# Design review: a minibinder for a bacterial TOPRIM domain protein

Target sequence: MLPDNNIDGSKKAILLVEGKSDIAFVRHLCNKLKEVNVIPYTLEEKGFALLSTGGSGNLKSWINLKIVEQFNIPWCLLQDSDIGSNEENKKKKQELESKGIKMYLTRKREPENYIHTDCLNFDVNFDDYSDAKVLINQADTNNVNRNKILETYFPKMSFENIREVEEYEDSYGNIRYEFTEMINDFLSIVD

Starting binder: NHQERIENNEDDMDYIRELLKLLRINLKIKKANLKEIRRRMKENPGDEEMMEMLREAKATTKDNIAESKKLIRILKADLAEAEALMAELEAQ

Computed backbone of the complex, before any changes:
Amino acid sequence: MLPDNNIDGSKKAILLVEGKSDIAFVRHLCNKLKEVNVIPYTLEEKGFALLSTGGSGNLKSWINLKIVEQFNIPWCLLQDSDIGSNEENKKKKQELESKGIKMYLTRKREPENYIHTDCLNFDVNFDDYSDAKVLINQADTNNVNRNKILETYFPKMSFENIREVEEYEDSYGNIRYEFTEMINDFLSIVD
Amino acid sequence: NHQERIENNEDDMDYIRELLKLLRINLKIKKANLKEIRRRMKENPGDEEMMEMLREAKATTKDNIAESKKLIRILKADLAEAEALMAELEAQ
Repeated sequence: MLPDNNIDGSKKAILLVEGKSDIAFVRHLCNKLKEVNVIPYTLEEKGFALLSTGGSGNLKSWINLKIVEQFNIPWCLLQDSDIGSNEENKKKKQELESKGIKMYLTRKREPENYIHTDCLNFDVNFDDYSDAKVLINQADTNNVNRNKILETYFPKMSFENIREVEEYEDSYGNIRYEFTEMINDFLSIVD
Repeated sequence: NHQERIENNEDDMDYIRELLKLLRINLKIKKANLKEIRRRMKENPGDEEMMEMLREAKATTKDNIAESKKLIRILKADLAEAEALMAELEAQ
């Protein structure tokens, strides 16, 4: 993989995600949707740098925002909705959007809720509101680190698995595709 | 558990190292831009409109360099802290 020297003037945008596993999540979504031309480009093909905010506390998040500002290029965020929990990320989304910065909140609680159970070699059940990371970790017979569940299992999903978990019905009864829409929305920040 | 703490701290160190790498690359670009601004100021001493624009760009670029250096210092301190924690965890 080429070093990300493209932040040095050749990258066109940045997507910030919470952690390293979220990079794998986004990358796999883009690759599978692009393979069948559901999206026109992967984010990386369009010149996005995928950056994590890391795993340790509010200072690193603050530093990442300062770093993104140093590059003076468009940027956007992907974050957990934590539905059925607190609304902290919802308030952060409102603040950032008032400044013209796109922030996407997942429709399900967290990215682990989108792991299709057909891709798991053990039995587990969860819904959109469950702490899927914990439930998958408790059922996991492979002894995967809880913080690596997403990057271990999500890349096993086929296009058909992804299509099934991204499908939802909006309040008007229309069938929509969450990650296809999210990726196209992020792609729109690059000229 | 102990193994998960080791892995999580290792991920934190890798994250900080990647950010430092990106900031150091960007700092080189900013320093090169400052050098170019200074070169253009030497070549255009009689064009006061150009000189005023170059003075403003110079001041902005110097401020951006100072901010980049500050962020690098913060991250180096964070990395040293994570390295100390790793040594502590491995001693257990």

The target was a bacterial TOPRIM nucleotidyl transferase/hydrolase domain-containing protein, or possibly one domain of it. All structures and outcomes here were predicted computationally, and none was checked by experiment.

The target site combined hydrophobic residues, including Leu51, Ile67 and Phe71, with the polar Ser52 and Gln70 and a loop bearing Asn145 and Lys148. The 92-residue binder met it with two helices. Every edit was made to the binder, and each trial was built on and compared with the incumbent, the best design up to then.

## Trial 1: Asn64 to Phe

With Asn64 changed to Phe, the binder's predicted hold stayed about the same. The Asn, on helix 2, had only brushed target Gln70, and the ring merely grazed target Asn5, Gln70 and Asn72, finding no substantial packing. The starting design remained the incumbent.

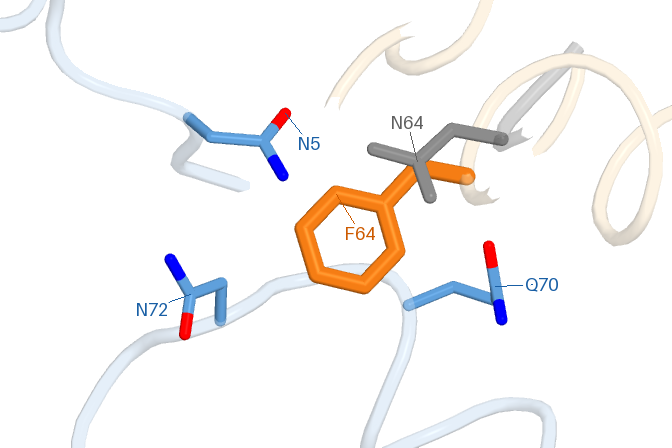
Asn64 to Phe with target Asn5, Gln70 and Asn72, showing the old side chain in gray, the new in orange and target residues in blue. Dashes in these pictures mark polar contacts in a single prediction; the discussion ignores those that don't recur across predictions.

## Trial 2: Glu4 to Tyr, Asp11 to Glu, Ile25 to His

The variant carrying Glu4 to Tyr, Asp11 to Glu and Ile25 to His had a looser predicted grip and was dropped. Along helix 1, Glu4 had rested on target Asn145, Asp11 had formed a salt bridge with target Lys148, and Ile25 had lain against target Asp8. The variant could not be placed reliably, and no single edit could be blamed.

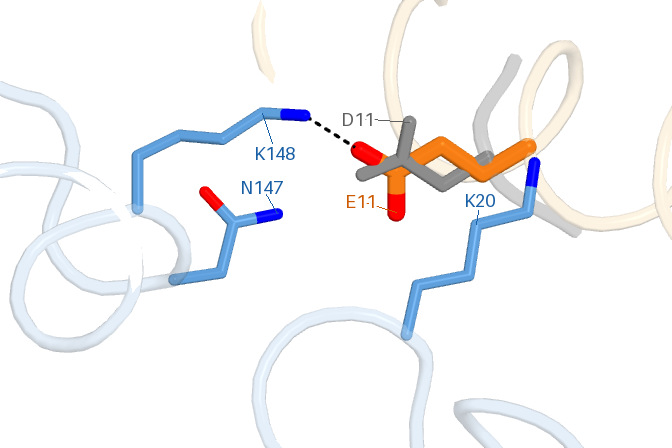
Asp11 to Glu with target Lys20, Asn147 and Lys148.

## Trial 3: Leu23 to Gln

Relative to the incumbent, Leu23 to Gln was predicted to disfavor complex formation and was rejected. Leu23, on helix 1, had packed against target Ile67. The variant's position was uncertain, but a polar amide probably suited that hydrophobic neighbor poorly.

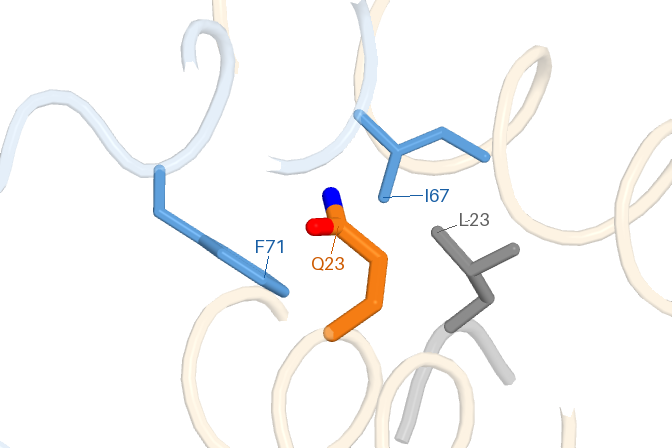
Leu23 to Gln with target Ile67 and Phe71.

## Trial 4: Leu22 to Asn

The predicted consequence of Leu22 to Asn was a loss in binding, so Leu stayed. This helix 1 residue had sat against target Ile7. The shorter, polar Asn gave no dependable binding mode, plausibly because it removed hydrophobic packing.

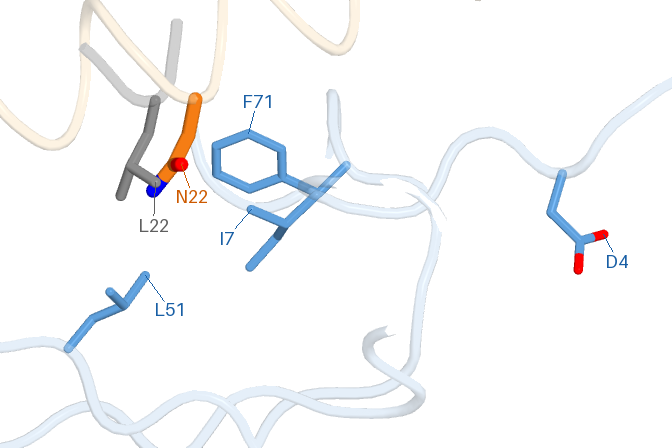
Leu22 to Asn with target Asp4, Ile7, Leu51 and Phe71.

## Trial 5: Lys30 to Ala

Once Lys30 was changed to Ala, the predicted hold loosened, and the edit was discarded. Lys30 had reached from helix 1 to donate a hydrogen bond to target Gln70, which a methyl group cannot do. That bond may have mattered in this design, though the variant's placement was too uncertain to tell.

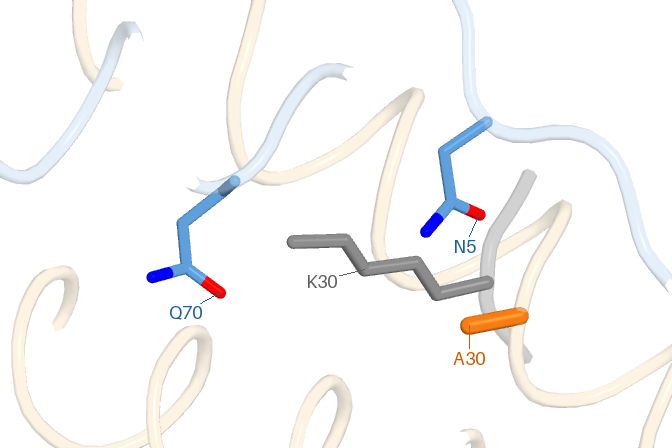
Lys30 to Ala with target Asn5 and Gln70.

## Trial 6: Ile74 to Leu

The modelled grip of the Ile74 to Leu variant neither tightened nor loosened appreciably, and the incumbent stood. Ile74, on helix 2, had leaned on target Ile63, whereas Leu found no consistent partner. New packing of binder Leu22 against target Phe71 and binder Leu23 against target Gln70 may have compensated.

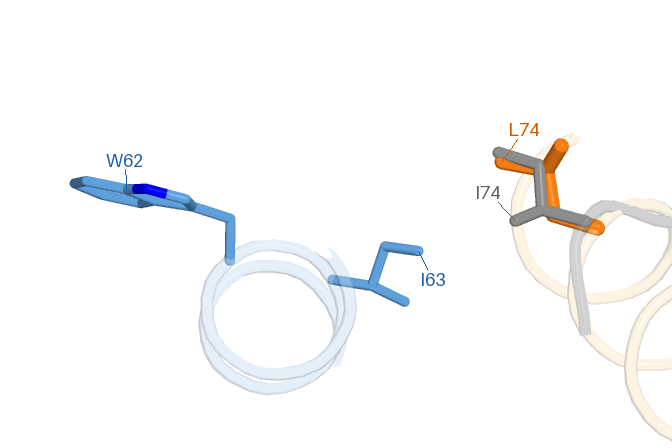
Ile74 to Leu with target Trp62 and Ile63.

## Trial 7: Glu67 to Lys

Compared with the incumbent, Glu67 to Lys left predicted complex formation essentially unaffected and was not kept. The helix 2 Glu had skimmed target Lys66 and Gln70, and Lys skimmed only Gln70, perhaps too lightly for the charge reversal to matter. Binder Lys30 gained a hydrogen bond to the target Gln70 backbone without evident benefit.

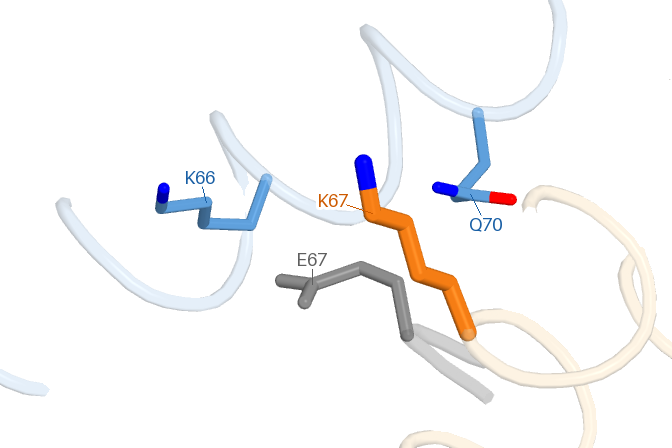
Glu67 to Lys with target Lys66 and Gln70.

## Trial 8: Tyr15 to Asn

Tyr15 to Asn brought a predicted gain in binding, and the variant became the incumbent. The helix 1 Tyr had covered target Ser52, Thr53 and Gly54 and hydrogen-bonded to target Asn64. Asn bonded to target Ser52 instead.

Elsewhere, binder Leu22 gained packing with target Leu51, binder Leu75 met target Ile67, and binder Lys30 bonded to the target Gln70 backbone. The smaller side chain may have let both helices settle more favorably.

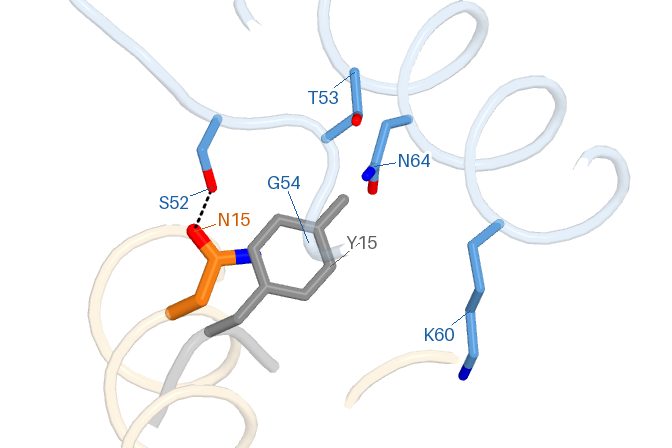
Tyr15 to Asn with target Ser52, Thr53, Gly54, Lys60 and Asn64.

## Trial 9: Asn26 to Lys

With Asn26 changed to Lys, the predicted hold loosened sharply, so Asn stayed. From helix 1, Asn26 had hydrogen-bonded to the target Asn6 backbone and rested on target Phe71. No reliable arrangement emerged for Lys, whose length and charge were probably hard to accommodate there.

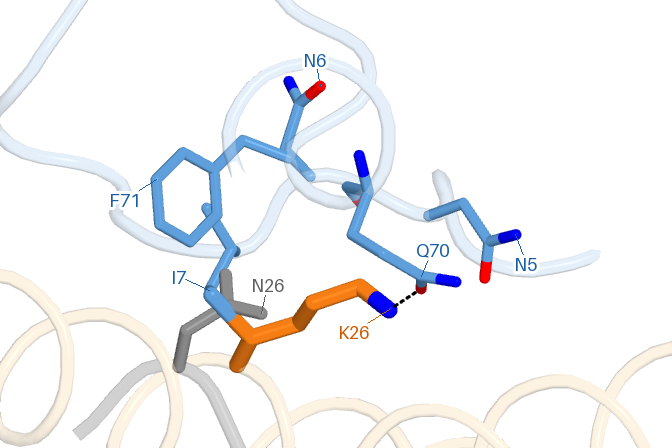
Asn26 to Lys with target Asn5, Asn6, Ile7, Gln70 and Phe71.

## Trial 10: Leu19 to Glu

The computed grip of the Leu19 to Glu variant was far looser, and it was rejected. Leu19, on helix 1, had packed against target Ile67. The variant could not be positioned with confidence, and the cost of burying a carboxylate against hydrophobic surface was a likely cause.

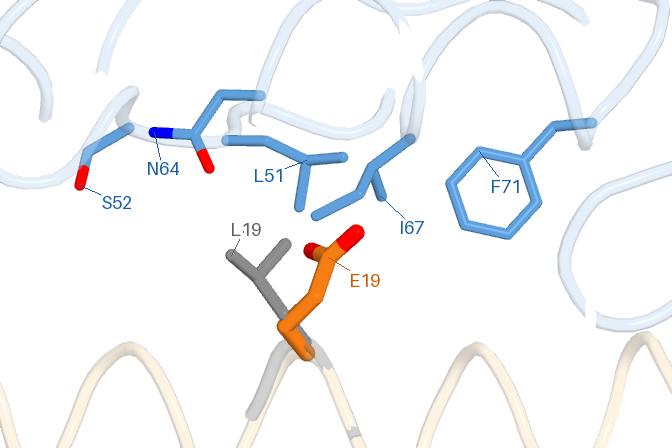
Leu19 to Glu, laid onto the earlier design's pose, with target Leu51, Ser52, Asn64, Ile67 and Phe71.

## Trial 11: Leu19 to Trp, Glu67 to His, Ser68 to Gly

Relative to the incumbent, Leu19 to Trp, Glu67 to His and Ser68 to Gly together were predicted to favor complex formation strongly, and all were carried forward. Where Leu19 had met target Ile67, Trp spread across target Leu16, Leu51, Ile67, Val68 and Phe71 and hydrogen-bonded to the target Ser52 backbone. An indole offers both a broad nonpolar face and an NH donor.

On helix 2, His67 replaced a salt bridge to target Lys66 with packing and stayed against target Gln70, while Gly68 gave up the serine's hydrogen bond to that Gln. Binder Glu7 gained contact with target Lys148, and binder Asn15 bonded to the target Ser52 backbone. Trp was a plausible contributor, but its effect was not isolated.

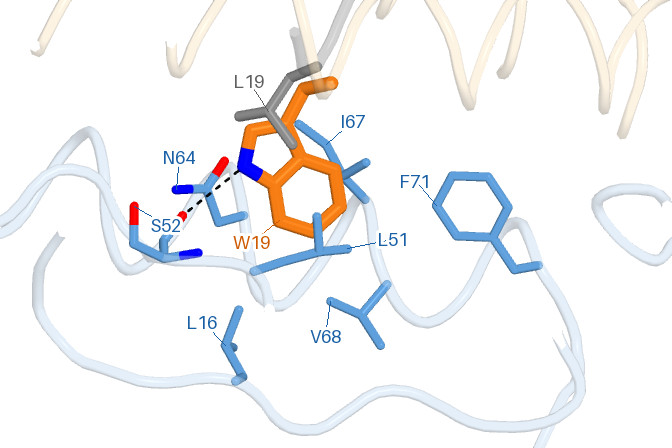
Leu19 to Trp with target Leu16, Leu51, Ser52, Ile67, Val68 and Phe71.

## Trial 12: Asn26 to Leu

The computed result of Asn26 to Leu was a loss in binding, and the edit was dropped. Leu lay against target Gln70 and Phe71 but lacked the hydrogen bond Asn had made to the Gln70 backbone. Binder Lys30, His67 and Leu71 also lost contacts with that Gln. Those losses apparently outweighed new contacts with target Gly54, Gly55 and Leu59.

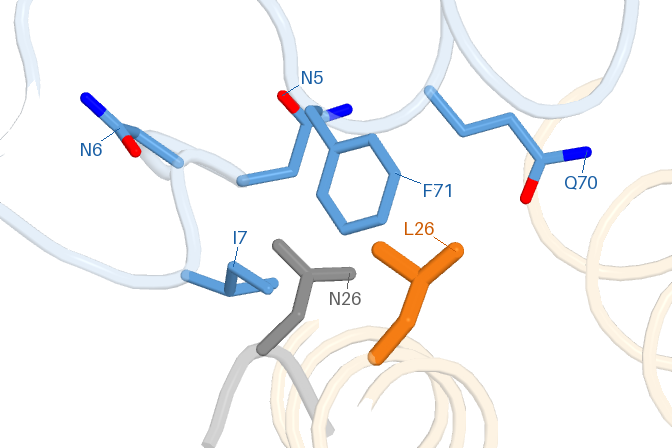
Asn26 to Leu with target Asn5, Asn6, Ile7, Gln70 and Phe71.

## Trial 13: His67 to Phe

With His67 changed to Phe, the expected hold was much the same, and His was retained. Either ring lay against target Lys66 and Gln70, suggesting that the imidazole's polarity was dispensable. Added contacts from binder Asp12 to target Gly55, and from binder Asn15 to target Ser52 and Gly54, brought no clear advantage.

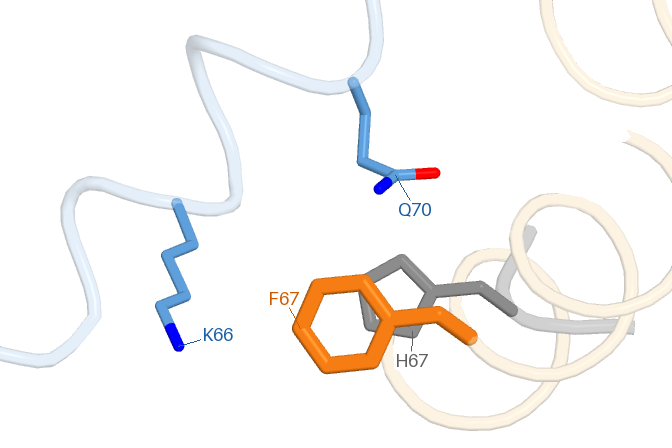
His67 to Phe with target Lys66 and Gln70.

## Trial 14: Asn15 to Asp, Trp19 to Leu, His67 to Met

The variant combining Asn15 to Asp, Trp19 to Leu and His67 to Met had a looser modelled grip and was set aside. Leu19 kept only target Ile67 among the indole's partners, and Met67 kept target Gln70 but not Lys66. Asp15 bonded to target Ser52 and touched target Lys20, which gained a salt bridge with binder Asp14. Reduced packing at position 19 may have outweighed these polar contacts, although the edits were not separated.

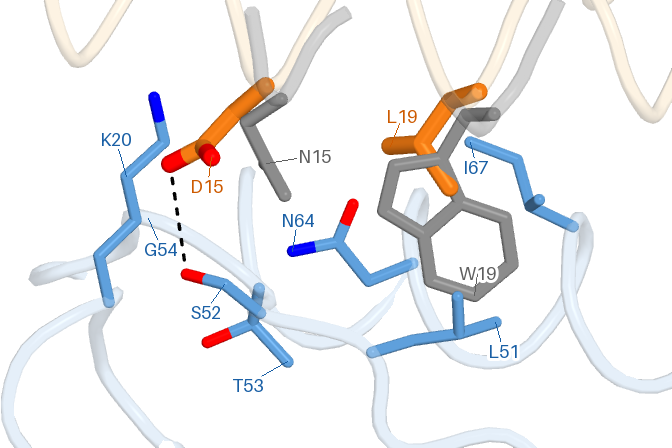
Trp19 to Leu and Asn15 to Asp with target Lys20, Leu51, Ser52 and Ile67.

## Trial 15: Asn64 to Phe

Against this incumbent, Asn64 to Phe was predicted to favor complex formation and was adopted. Asn had only grazed target Gln70, whereas Phe packed against it and hydrogen-bonded to it through the binder backbone. Binder Asn26 gained a bond to the same Gln as binder Lys30 lost one, and binder Asn15 settled against target Ser52.

The identical edit had been neutral in trial 1. The intervening edits, perhaps including Gly68 one turn away, may have allowed a closer approach.

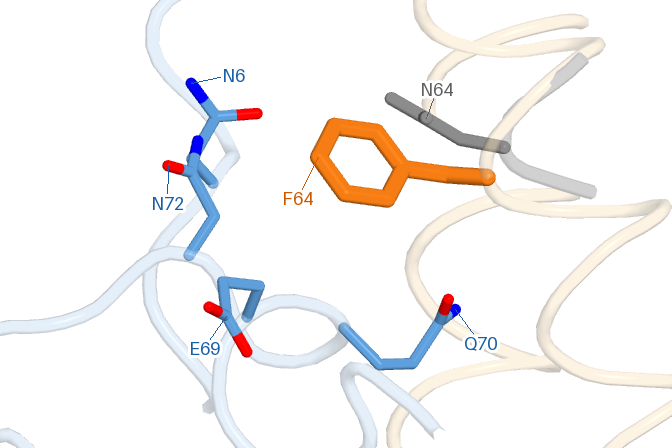
Asn64 to Phe with target Asn6, Glu69, Gln70 and Asn72.

## Trial 16: Asp12 to Ile, Asn26 to Tyr, Phe64 to Tyr

Asp12 to Ile, Asn26 to Tyr and Phe64 to Tyr produced a large predicted loss in binding, and none was kept. On helix 1, Ile12 lost the contact with target Gly55, and Tyr26 lay against target Gln70 and Phe71 without the amide's hydrogen bond. Tyr64 only brushed target Asn5 and Gln70. Disruption around that Gln was a plausible cause, but each edit's share was unknown.

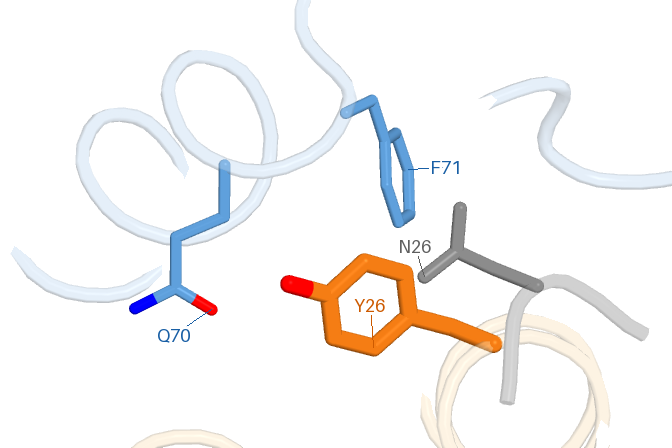
Asn26 to Tyr with target Gln70 and Phe71.

## Trial 17: Glu4 to His, Trp19 to Phe, Ala57 to Lys

With Glu4 to His, Trp19 to Phe and Ala57 to Lys present, the predicted hold loosened, and the incumbent stood. His4 added hydrogen bonds with target Asn143 and Asn145, and Lys57 reached target Leu2 from helix 2, where Ala had lacked a partner. Phe19 retained target Leu51 and Ile67 but lost target Leu16, Leu59, Phe71 and the Ser52 backbone bond. The smaller ring, lacking a donor, could have explained the result, though it was not tested alone.

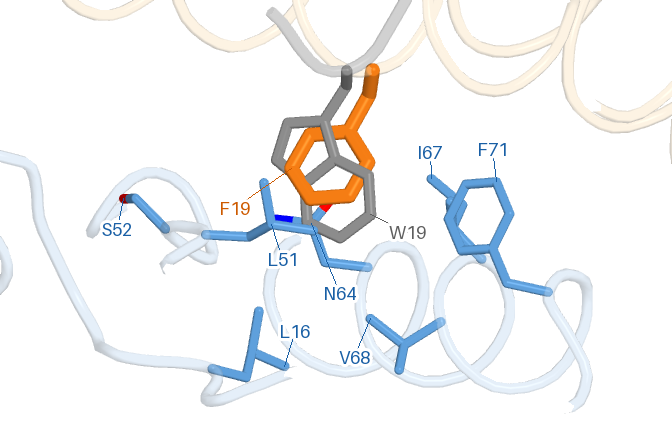
Trp19 to Phe with target Leu16, Leu51, Ser52, Ile67 and Phe71.

## The best design

The trial 15 design was the best overall: NHQERIENNEDDMDNIREWLKLLRINLKIKKANLKEIRRRMKENPGDEEMMEMLREAKATTKDFIAHGKKLIRILKADLAEAEALMAELEAQ

It carried Tyr15 to Asn, Leu19 to Trp, Asn64 to Phe, Glu67 to His and Ser68 to Gly. It was predicted to bind far better than the start, with a confidently modelled interface.

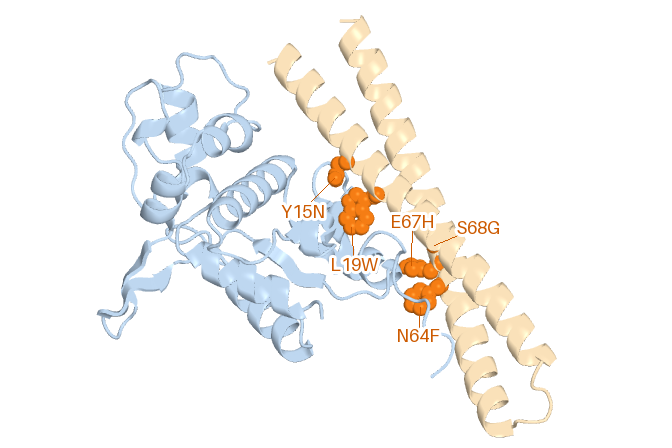
The final complex, with the target pale blue, the binder pale orange and side chains that differ from the start as orange spheres.

## What this target wants from a binder

The predictions favored a hydrophobic center, with binder Trp19, Leu22 and Leu23 over the patch around target Leu51, Ile67 and Phe71. Polar or charged replacements there were disfavored, as were combinations that shrank Trp19 to Leu or Phe.

On either side, they favored compact amides: binder Asn15 bonding to the target backbone at Ser52 and Gly54, and binder Asn26 bonding to target Gln70. Position 26 did poorly with Lys, Leu and, among other edits, Tyr.

On helix 2, Phe64 helped against target Gln70 only in the later background, while position 67 accepted His or Phe. Binder Glu7, Asn8 and Asp11 supplied polar contacts to the target loop from Asn145 to Lys148, though none was edited alone. Extra contacts at the edges did not rescue variants that had given up central packing or the hydrogen bond at position 26.